The target was a phage tail assembly protein from Burkholderiaceae.

Target sequence: MSETKQGTMVDESGEVIVPLSKPLIDQEGKSHDKLVLKDPDTTTFVKIGDPFRMVPVDDGRSSSVELNRDRLLSYVSAVTGIHRPLLLTMSRKDISAVTDKMFSFFG

Starting nanobody, numbered sequentially along its chain: QVQLVESGGGLVQAGGSLRLSCAASGFTDPIYTMAWYRQAPGKEREWVAAIRVLTKSKKYADSVKGRFTISRDNAKNTVYLQMNSLKPEDTAVYYCYVFGRMVYWGQGTQVTVSA

All structures and effects on binding described here came from computational prediction, and none was measured at the bench.

The first variant of the nanobody was Arg52→Asn/Val53→Ile/Met102→Ile. Arg52, in CDR2, had hydrogen-bonded to the target backbone at Phe105, Phe106 and Gly107. Val53 had no steady partner, and Met102, in CDR3, lay against target Ser63 and Ser64. Predicted affinity fell sharply, and no reliable complex emerged. Asparagine may have been too short to replace arginine's hydrogen bonds.

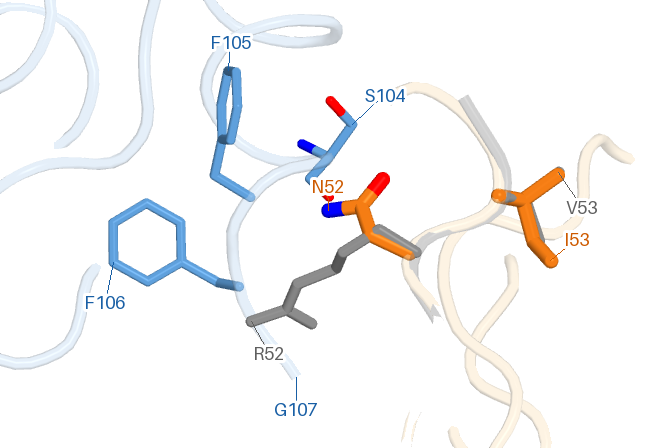
Arg52→Asn/Val53→Ile overlaid on the parent pose near target Ser104 to Gly107, with old side chains gray, new ones orange and target residues blue. Throughout, dashed lines are the polar contacts of just the one model drawn; the text goes by what most predictions agree on, which may be fewer bonds.

Arg52→Asp/Phe99→Tyr/Arg101→Gln paired a charge reversal with two CDR3 edits. Phe99 had nestled among target Phe52, Phe103, Phe106 and Gly107. Arg101 had shared a backbone hydrogen bond with target Val65 and touched Leu67, close to the like-charged Arg69. The variant came out far behind in the prediction, its placement uncertain. Aspartate would repel the backbone oxygens that suit arginine, and tyrosine's hydroxyl may have fitted poorly among nonpolar rings.

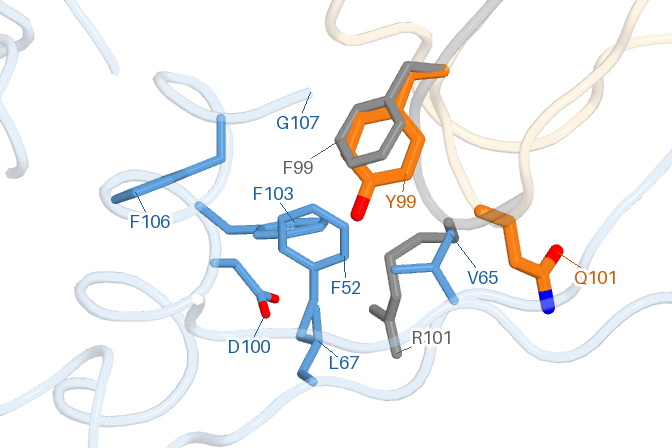
Phe99→Tyr/Arg101→Gln on the parent pose, with target Phe52, Val65, Leu67, Phe103 and Phe106.

Tyr32→Thr/Arg52→Glu/Arg101→Tyr altered both arginines along with a CDR1 ring that had rested on target Phe103 and Ser104. It underperformed badly in silico and found no convincing pose. Threonine covers less surface than tyrosine, and glutamate cannot donate arginine's hydrogen bonds, so either could have contributed.

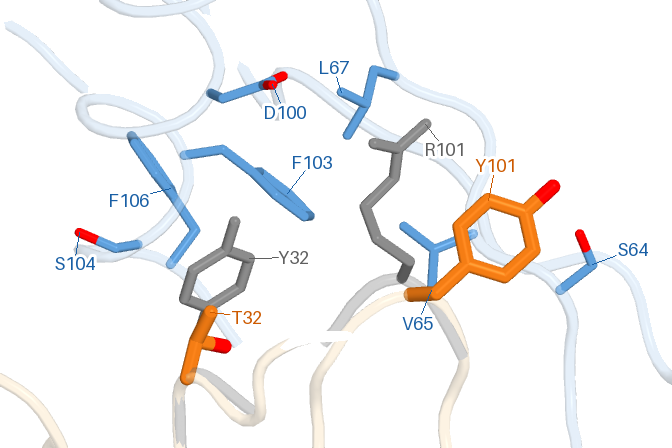
Arg101→Tyr/Tyr32→Thr on the parent pose, with target Val65, Leu67, Phe103 and Ser104.

In Thr33→Ala/Leu54→Val/Phe99→Met, the ring at 99 was replaced together with two lightly engaged residues. Thr33 had grazed target Phe106 and Gly107, and Leu54 had brushed Val10, Lys101 and Ser104. Computed binding went down steeply, leaving no dependable structure. Flexible methionine was perhaps a poor substitute for a flat ring among the target's phenylalanines.

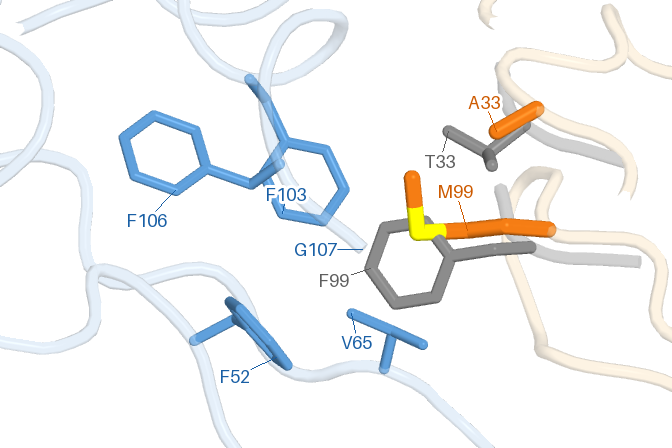
Phe99→Met/Thr33→Ala on the parent pose, with target Phe52, Phe103, Phe106 and Gly107.

Thr33→Ile/Leu54→Ala/Tyr104→Phe revisited those two light contacts and removed the hydroxyl from Tyr104, which had leaned on target Ser62. The variant ranked much worse and could not be placed with confidence. The modest contacts of the original residues did not explain so large a loss.

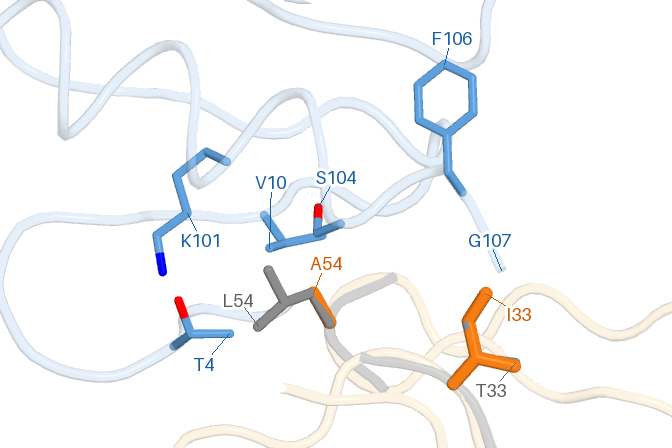
Thr33→Ile/Leu54→Ala on the parent pose, with target Val10, Lys101, Ser104, Phe106 and Gly107.

Leu54→Lys/Thr55→Pro/Phe99→Asn changed the same leucine and ring, plus Thr55, which had touched target Gly14. Predicted affinity fell a long way, and the binding mode was unresolved. Asparagine would put a small polar group in an aromatic pocket, while proline might have distorted CDR2.

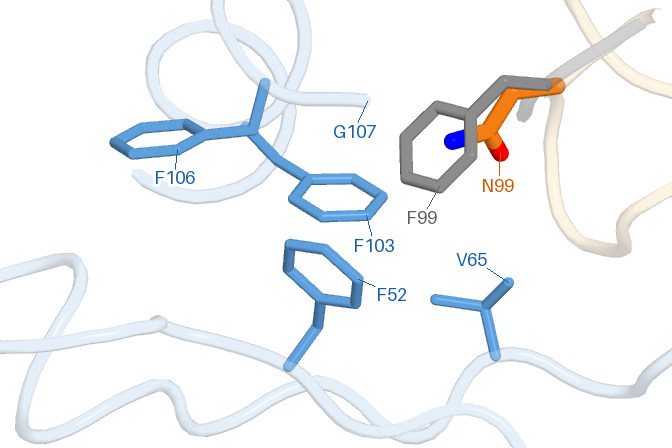
Phe99→Asn on the parent pose, with target Phe52, Val65, Phe103, Phe106 and Gly107.

Phe99→Trp/Arg101→Leu/Tyr104→Arg was confined to CDR3, at residues that had met the target's phenylalanine cluster, Val65 and Leu67, and Ser62, respectively. It outperformed the starting design in silico and became the parent sequence. In a shifted pose, Trp99 kept the same partners, and Leu101 retained the backbone bond and Leu67 contact while reaching target Phe103. Arg104 hydrogen-bonded to target Ser62, despite the nearby Arg61. The binder's Arg52 gained a salt bridge to target Asp39 but lost its bonds to Phe106 and Gly107. The new bond at 104 or the removal of charge at 101 could have helped.

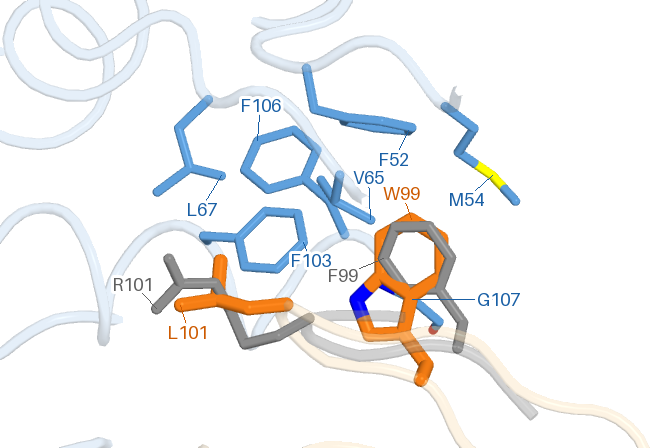
Phe99→Trp/Arg101→Leu with target Phe52, Val65, Leu67, Phe103 and Phe106.

Thr33→Ala/Arg104→Tyr shortened a threonine that now rested on target Gly107 and replaced the arginine bonded to Ser62. The variant ranked far worse than the parent sequence, with no credible pose. Losing that hydrogen bond may have mattered, but the starting design had docked with tyrosine here, which cast suspicion on Ala33 too.

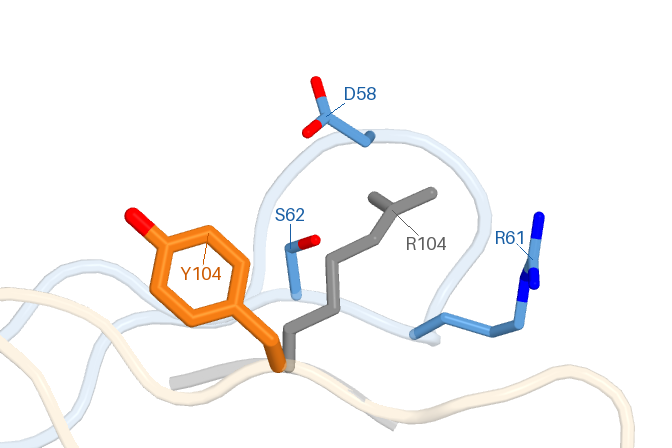
Arg104→Tyr on the parent pose, with target Asp58, Arg61 and Ser62.

Arg52→Asn/Leu54→Glu/Leu101→Arg replaced the partner of target Asp39 and Phe105, a leucine now lying against Val16 and Lys101, and the leucine beside Leu67 and Phe103. Computed binding dropped heavily, and the complex was poorly defined. Since the starting design had accommodated Arg101, the lost salt bridge and nonpolar contact in CDR2 were likelier causes.

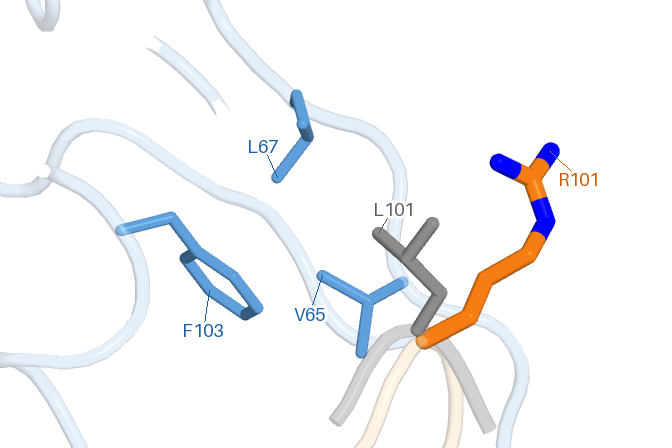
Leu101→Arg on the parent pose, with target Val65, Leu67 and Phe103.

Tyr32→Val/Leu101→Val/Val103→Phe shrank two binder residues that touched target Phe103. It also enlarged Val103, which had contacted target Met54 and formed a backbone hydrogen bond with Ser63. The variant trailed far behind in the prediction, without a trustworthy pose. The valines may have left gaps, and the new ring may have crowded the paired backbones.

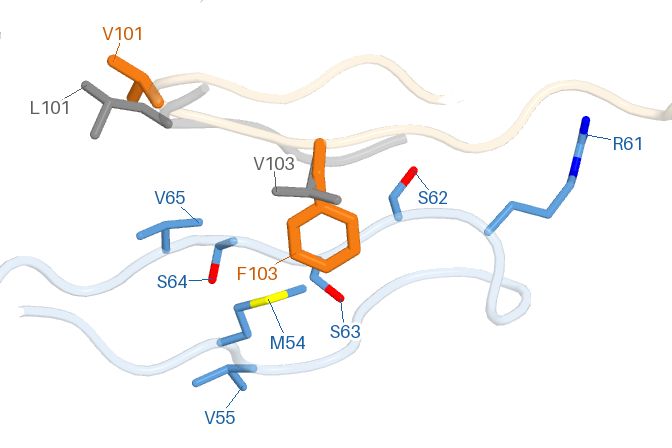
Val103→Phe/Leu101→Val on the parent pose, with target Met54 and Arg61 to Val65.

Leu54→Ser/Tyr97→Phe edited the leucine against target Val16 and Lys101 and a tyrosine with no lasting target contact. Predicted affinity fell markedly, and no firm placement was found. Serine probably gave up useful nonpolar contact, although an effect of Phe97 on the nanobody itself could not be excluded.

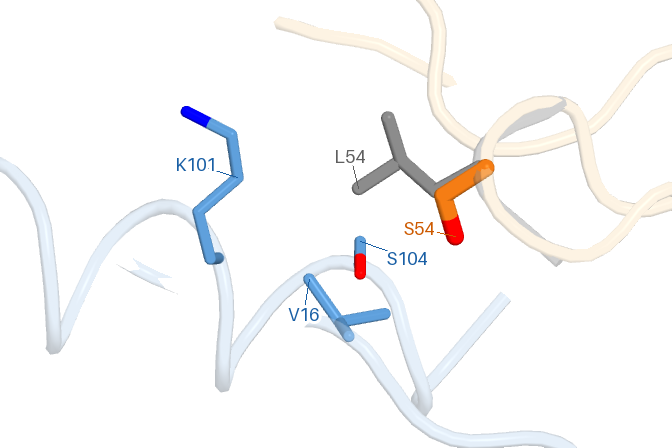
Leu54→Ser on the parent pose, with target Val16, Lys101 and Ser104.

Trp99→Phe/Leu101→Arg restored two starting residues, at the phenylalanine cluster and beside target Val65 and Leu67. The variant ranked about level with the parent sequence, which was retained. Both positions kept their partners, though the pose shifted, Arg101 again approached target Arg69, and the salt bridge to Asp39 disappeared. Because this variant differed from the start only by Tyr104→Arg, that edit and its bond to target Ser62 probably accounted for the earlier gain.

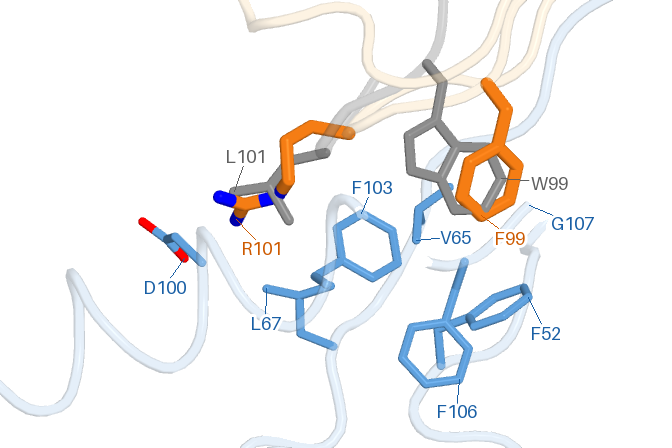
Leu101→Arg/Trp99→Phe with target Phe52, Val65, Leu67, Phe103 and Phe106.

Arg52→Lys/Ser57→Asp/Trp99→Val changed the residues at target Asp39 and in the phenylalanine cluster, as well as Ser57, which had hydrogen-bonded to the backbone of target Glu12. It underperformed severely in silico, with no reliable docking. Lysine keeps the charge but lacks arginine's broad array of donors, aspartate would face an acidic stretch, and valine likely underfilled the pocket.

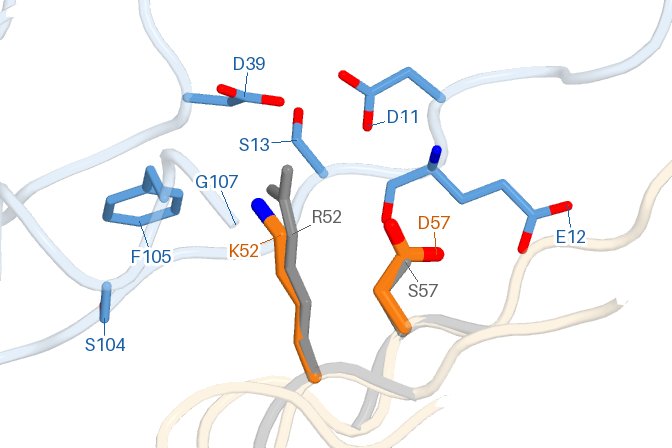
Arg52→Lys/Ser57→Asp on the parent pose, with target Asp11, Glu12, Asp39 and Phe105.

In Lys59→Tyr/Gly100→Ile/Arg104→Ser, the lysine had formed a salt bridge with target Asp11, the glycine had skimmed Val65 and Phe103, and the arginine had bonded to Ser62. The variant came out well behind in the prediction and lacked a settled pose. Tyrosine could not keep the charge pair, and isoleucine may have been too bulky for the glycine's place.

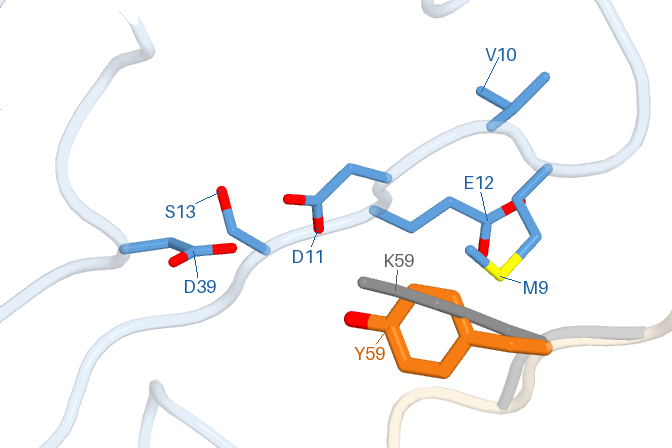
Lys59→Tyr on the parent pose, with target Met9 to Ser13 and Asp39.

Leu101→Phe/Met102→Ser/Arg104→His involved the leucine on target Leu67 and Phe103, a methionine now only brushing Ser62 and Ser63, and the arginine between Arg61 and Ser62. Computed binding went up, and all three edits entered the parent sequence. The pose shifted, with Phe101 keeping the leucine's contacts and adding target Asp100, while Ser102 remained peripheral. His104 preserved the bond to Ser62 without a full positive charge beside target Arg61. Broader packing and reduced repulsion were both plausible reasons.

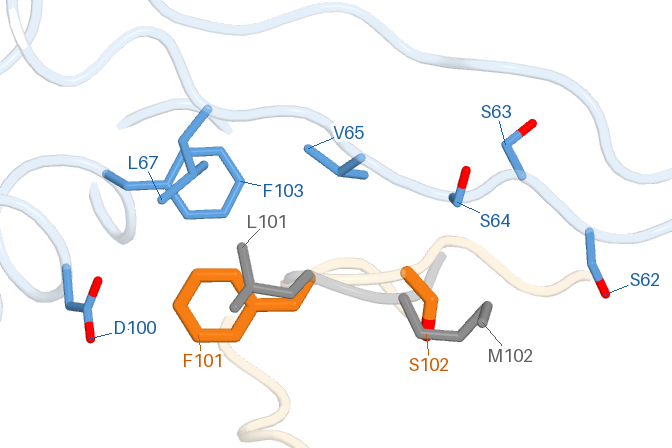
Leu101→Phe/Met102→Ser with target Ser62 to Val65, Leu67, Asp100 and Phe103.

Trp99→Phe/Val103→Ala trimmed two side chains. The tryptophan had by now lain against target Phe103, Ser104, Phe106 and Gly107, and the valine against Met54. Predicted affinity rose, and the pair was carried forward. Phe99 reached target Phe52, Met54 and Val65 as well as Phe103, Phe106 and Gly107. Ala103 gave up Met54 but kept its backbone bond to Ser63, and the binder's Arg52 regained its bond to target Phe106. The smaller residues may have let the ring seat more fully, though neither edit was tested alone.

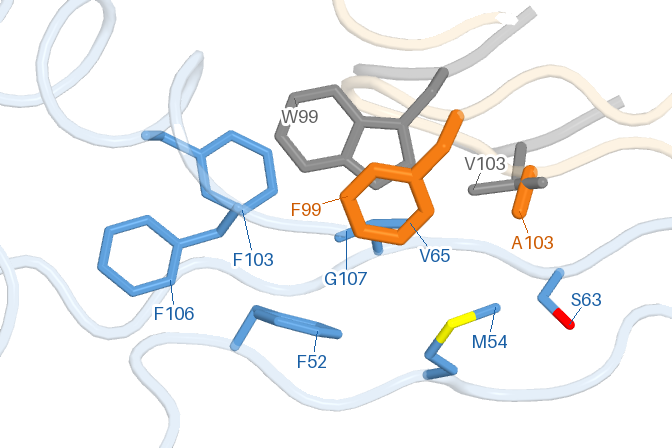
Trp99→Phe/Val103→Ala with target Phe52, Met54, Ser63, Val65, Phe103 and Phe106.

Tyr32→Lys/Phe99→Met/Ala103→Tyr replaced the two rings flanking target Phe103 and enlarged the alanine paired with Ser63. The variant ranked far below the parent sequence and had no dependable pose. Lost aromatic packing and crowding near target Met54 were both possible causes.

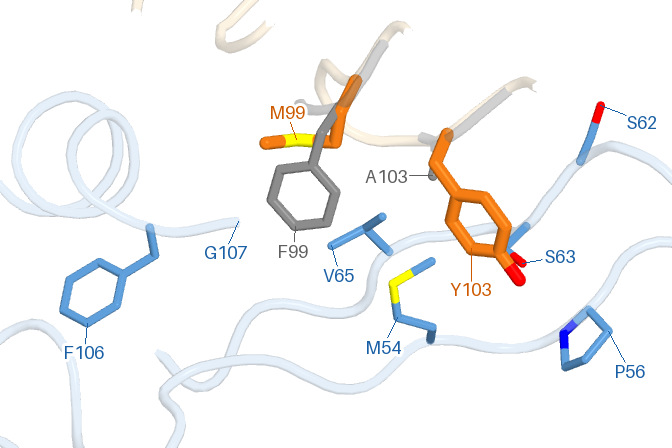
Phe99→Met/Ala103→Tyr on the parent pose, with target Met54, Ser63, Val65 and Phe106.

Thr55→Val/Phe99→Asn edited a threonine touching target Gly14 and Phe105, together with the ring in the nonpolar pocket. Computed binding went down sharply. Valine is close to threonine in shape, so the small, polar asparagine was the more probable cause.

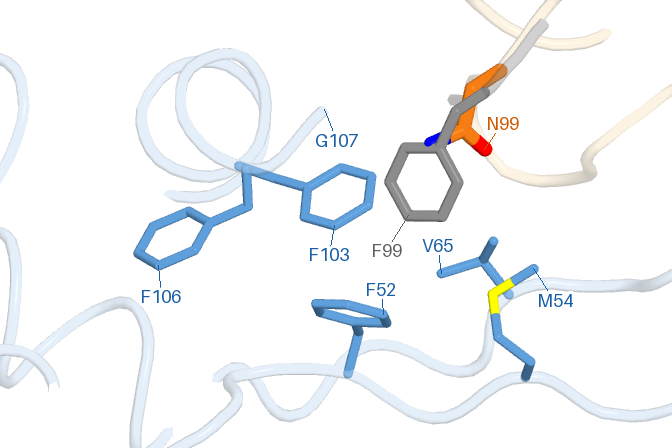
Phe99→Asn with target Phe52, Met54, Val65, Phe103, Phe106 and Gly107.

Arg52→Leu/Gly100→Leu replaced the arginine bonded to the target backbone from Phe105 to Gly107 and the glycine that grazed Val65 and Phe103. It fell far behind in the prediction, and no clear complex formed. A leucine side chain offers no hydrogen bonds at 52 and may have lacked room at 100.

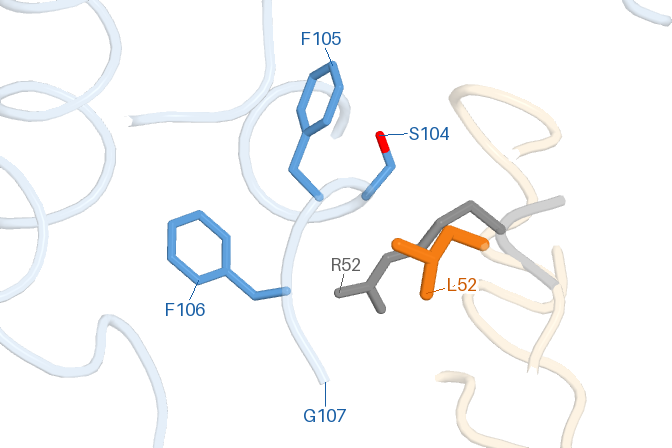
Arg52→Leu on the parent pose, with target Ser104 to Gly107.

The best design thus differed from the start by Arg101→Phe/Met102→Ser/Val103→Ala/Tyr104→His. It ranked far better than the starting nanobody, and its interface was predicted with confidence.

Its sequence was: QVQLVESGGGLVQAGGSLRLSCAASGFTDPIYTMAWYRQAPGKEREWVAAIRVLTKSKKYADSVKGRFTISRDNAKNTVYLQMNSLKPEDTAVYYCYVFGFSAHWGQGTQVTVSA

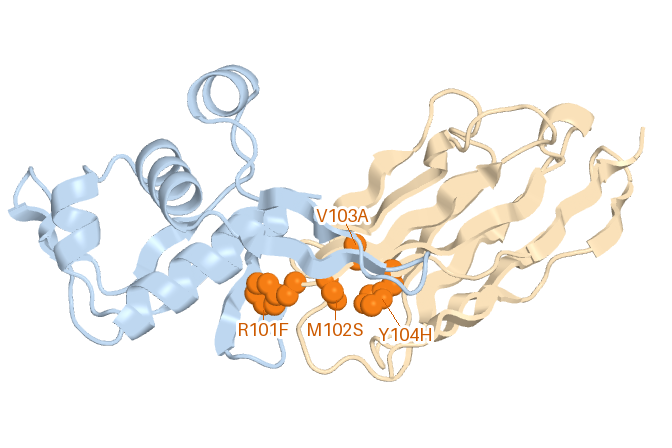
The whole final complex, with the target pale blue, the binder pale orange and the side chains that differ from the start as orange spheres.

The predictions favored a binder that surrounded the target's phenylalanine-rich end with rings. Phe99 occupied the pocket formed by target Phe52, Met54, Val65, Phe103 and Phe106, with tryptophan also tolerated, while Tyr32 and Phe101 packed against target Phe103. In CDR2, Arg52 supplied hydrogen bonds to the target backbone from Phe105 to Gly107, and Leu54 covered target Val16 and Lys101.

Binder positions 101, 103 and 105 paired through their backbones with target Val65, Ser63 and Arg61. Along this strand, the predictions favored a small side chain at 103 and, at 104, a hydrogen-bonding partner for target Ser62, preferably with little positive charge.

They disfavored variants that replaced Arg52, Tyr32, Thr33 or Leu54, put a nonaromatic residue or tyrosine at 99, or placed bulky groups at 100 or 103. Each such edit came with others, so these warnings applied more firmly to the combinations than to any single residue.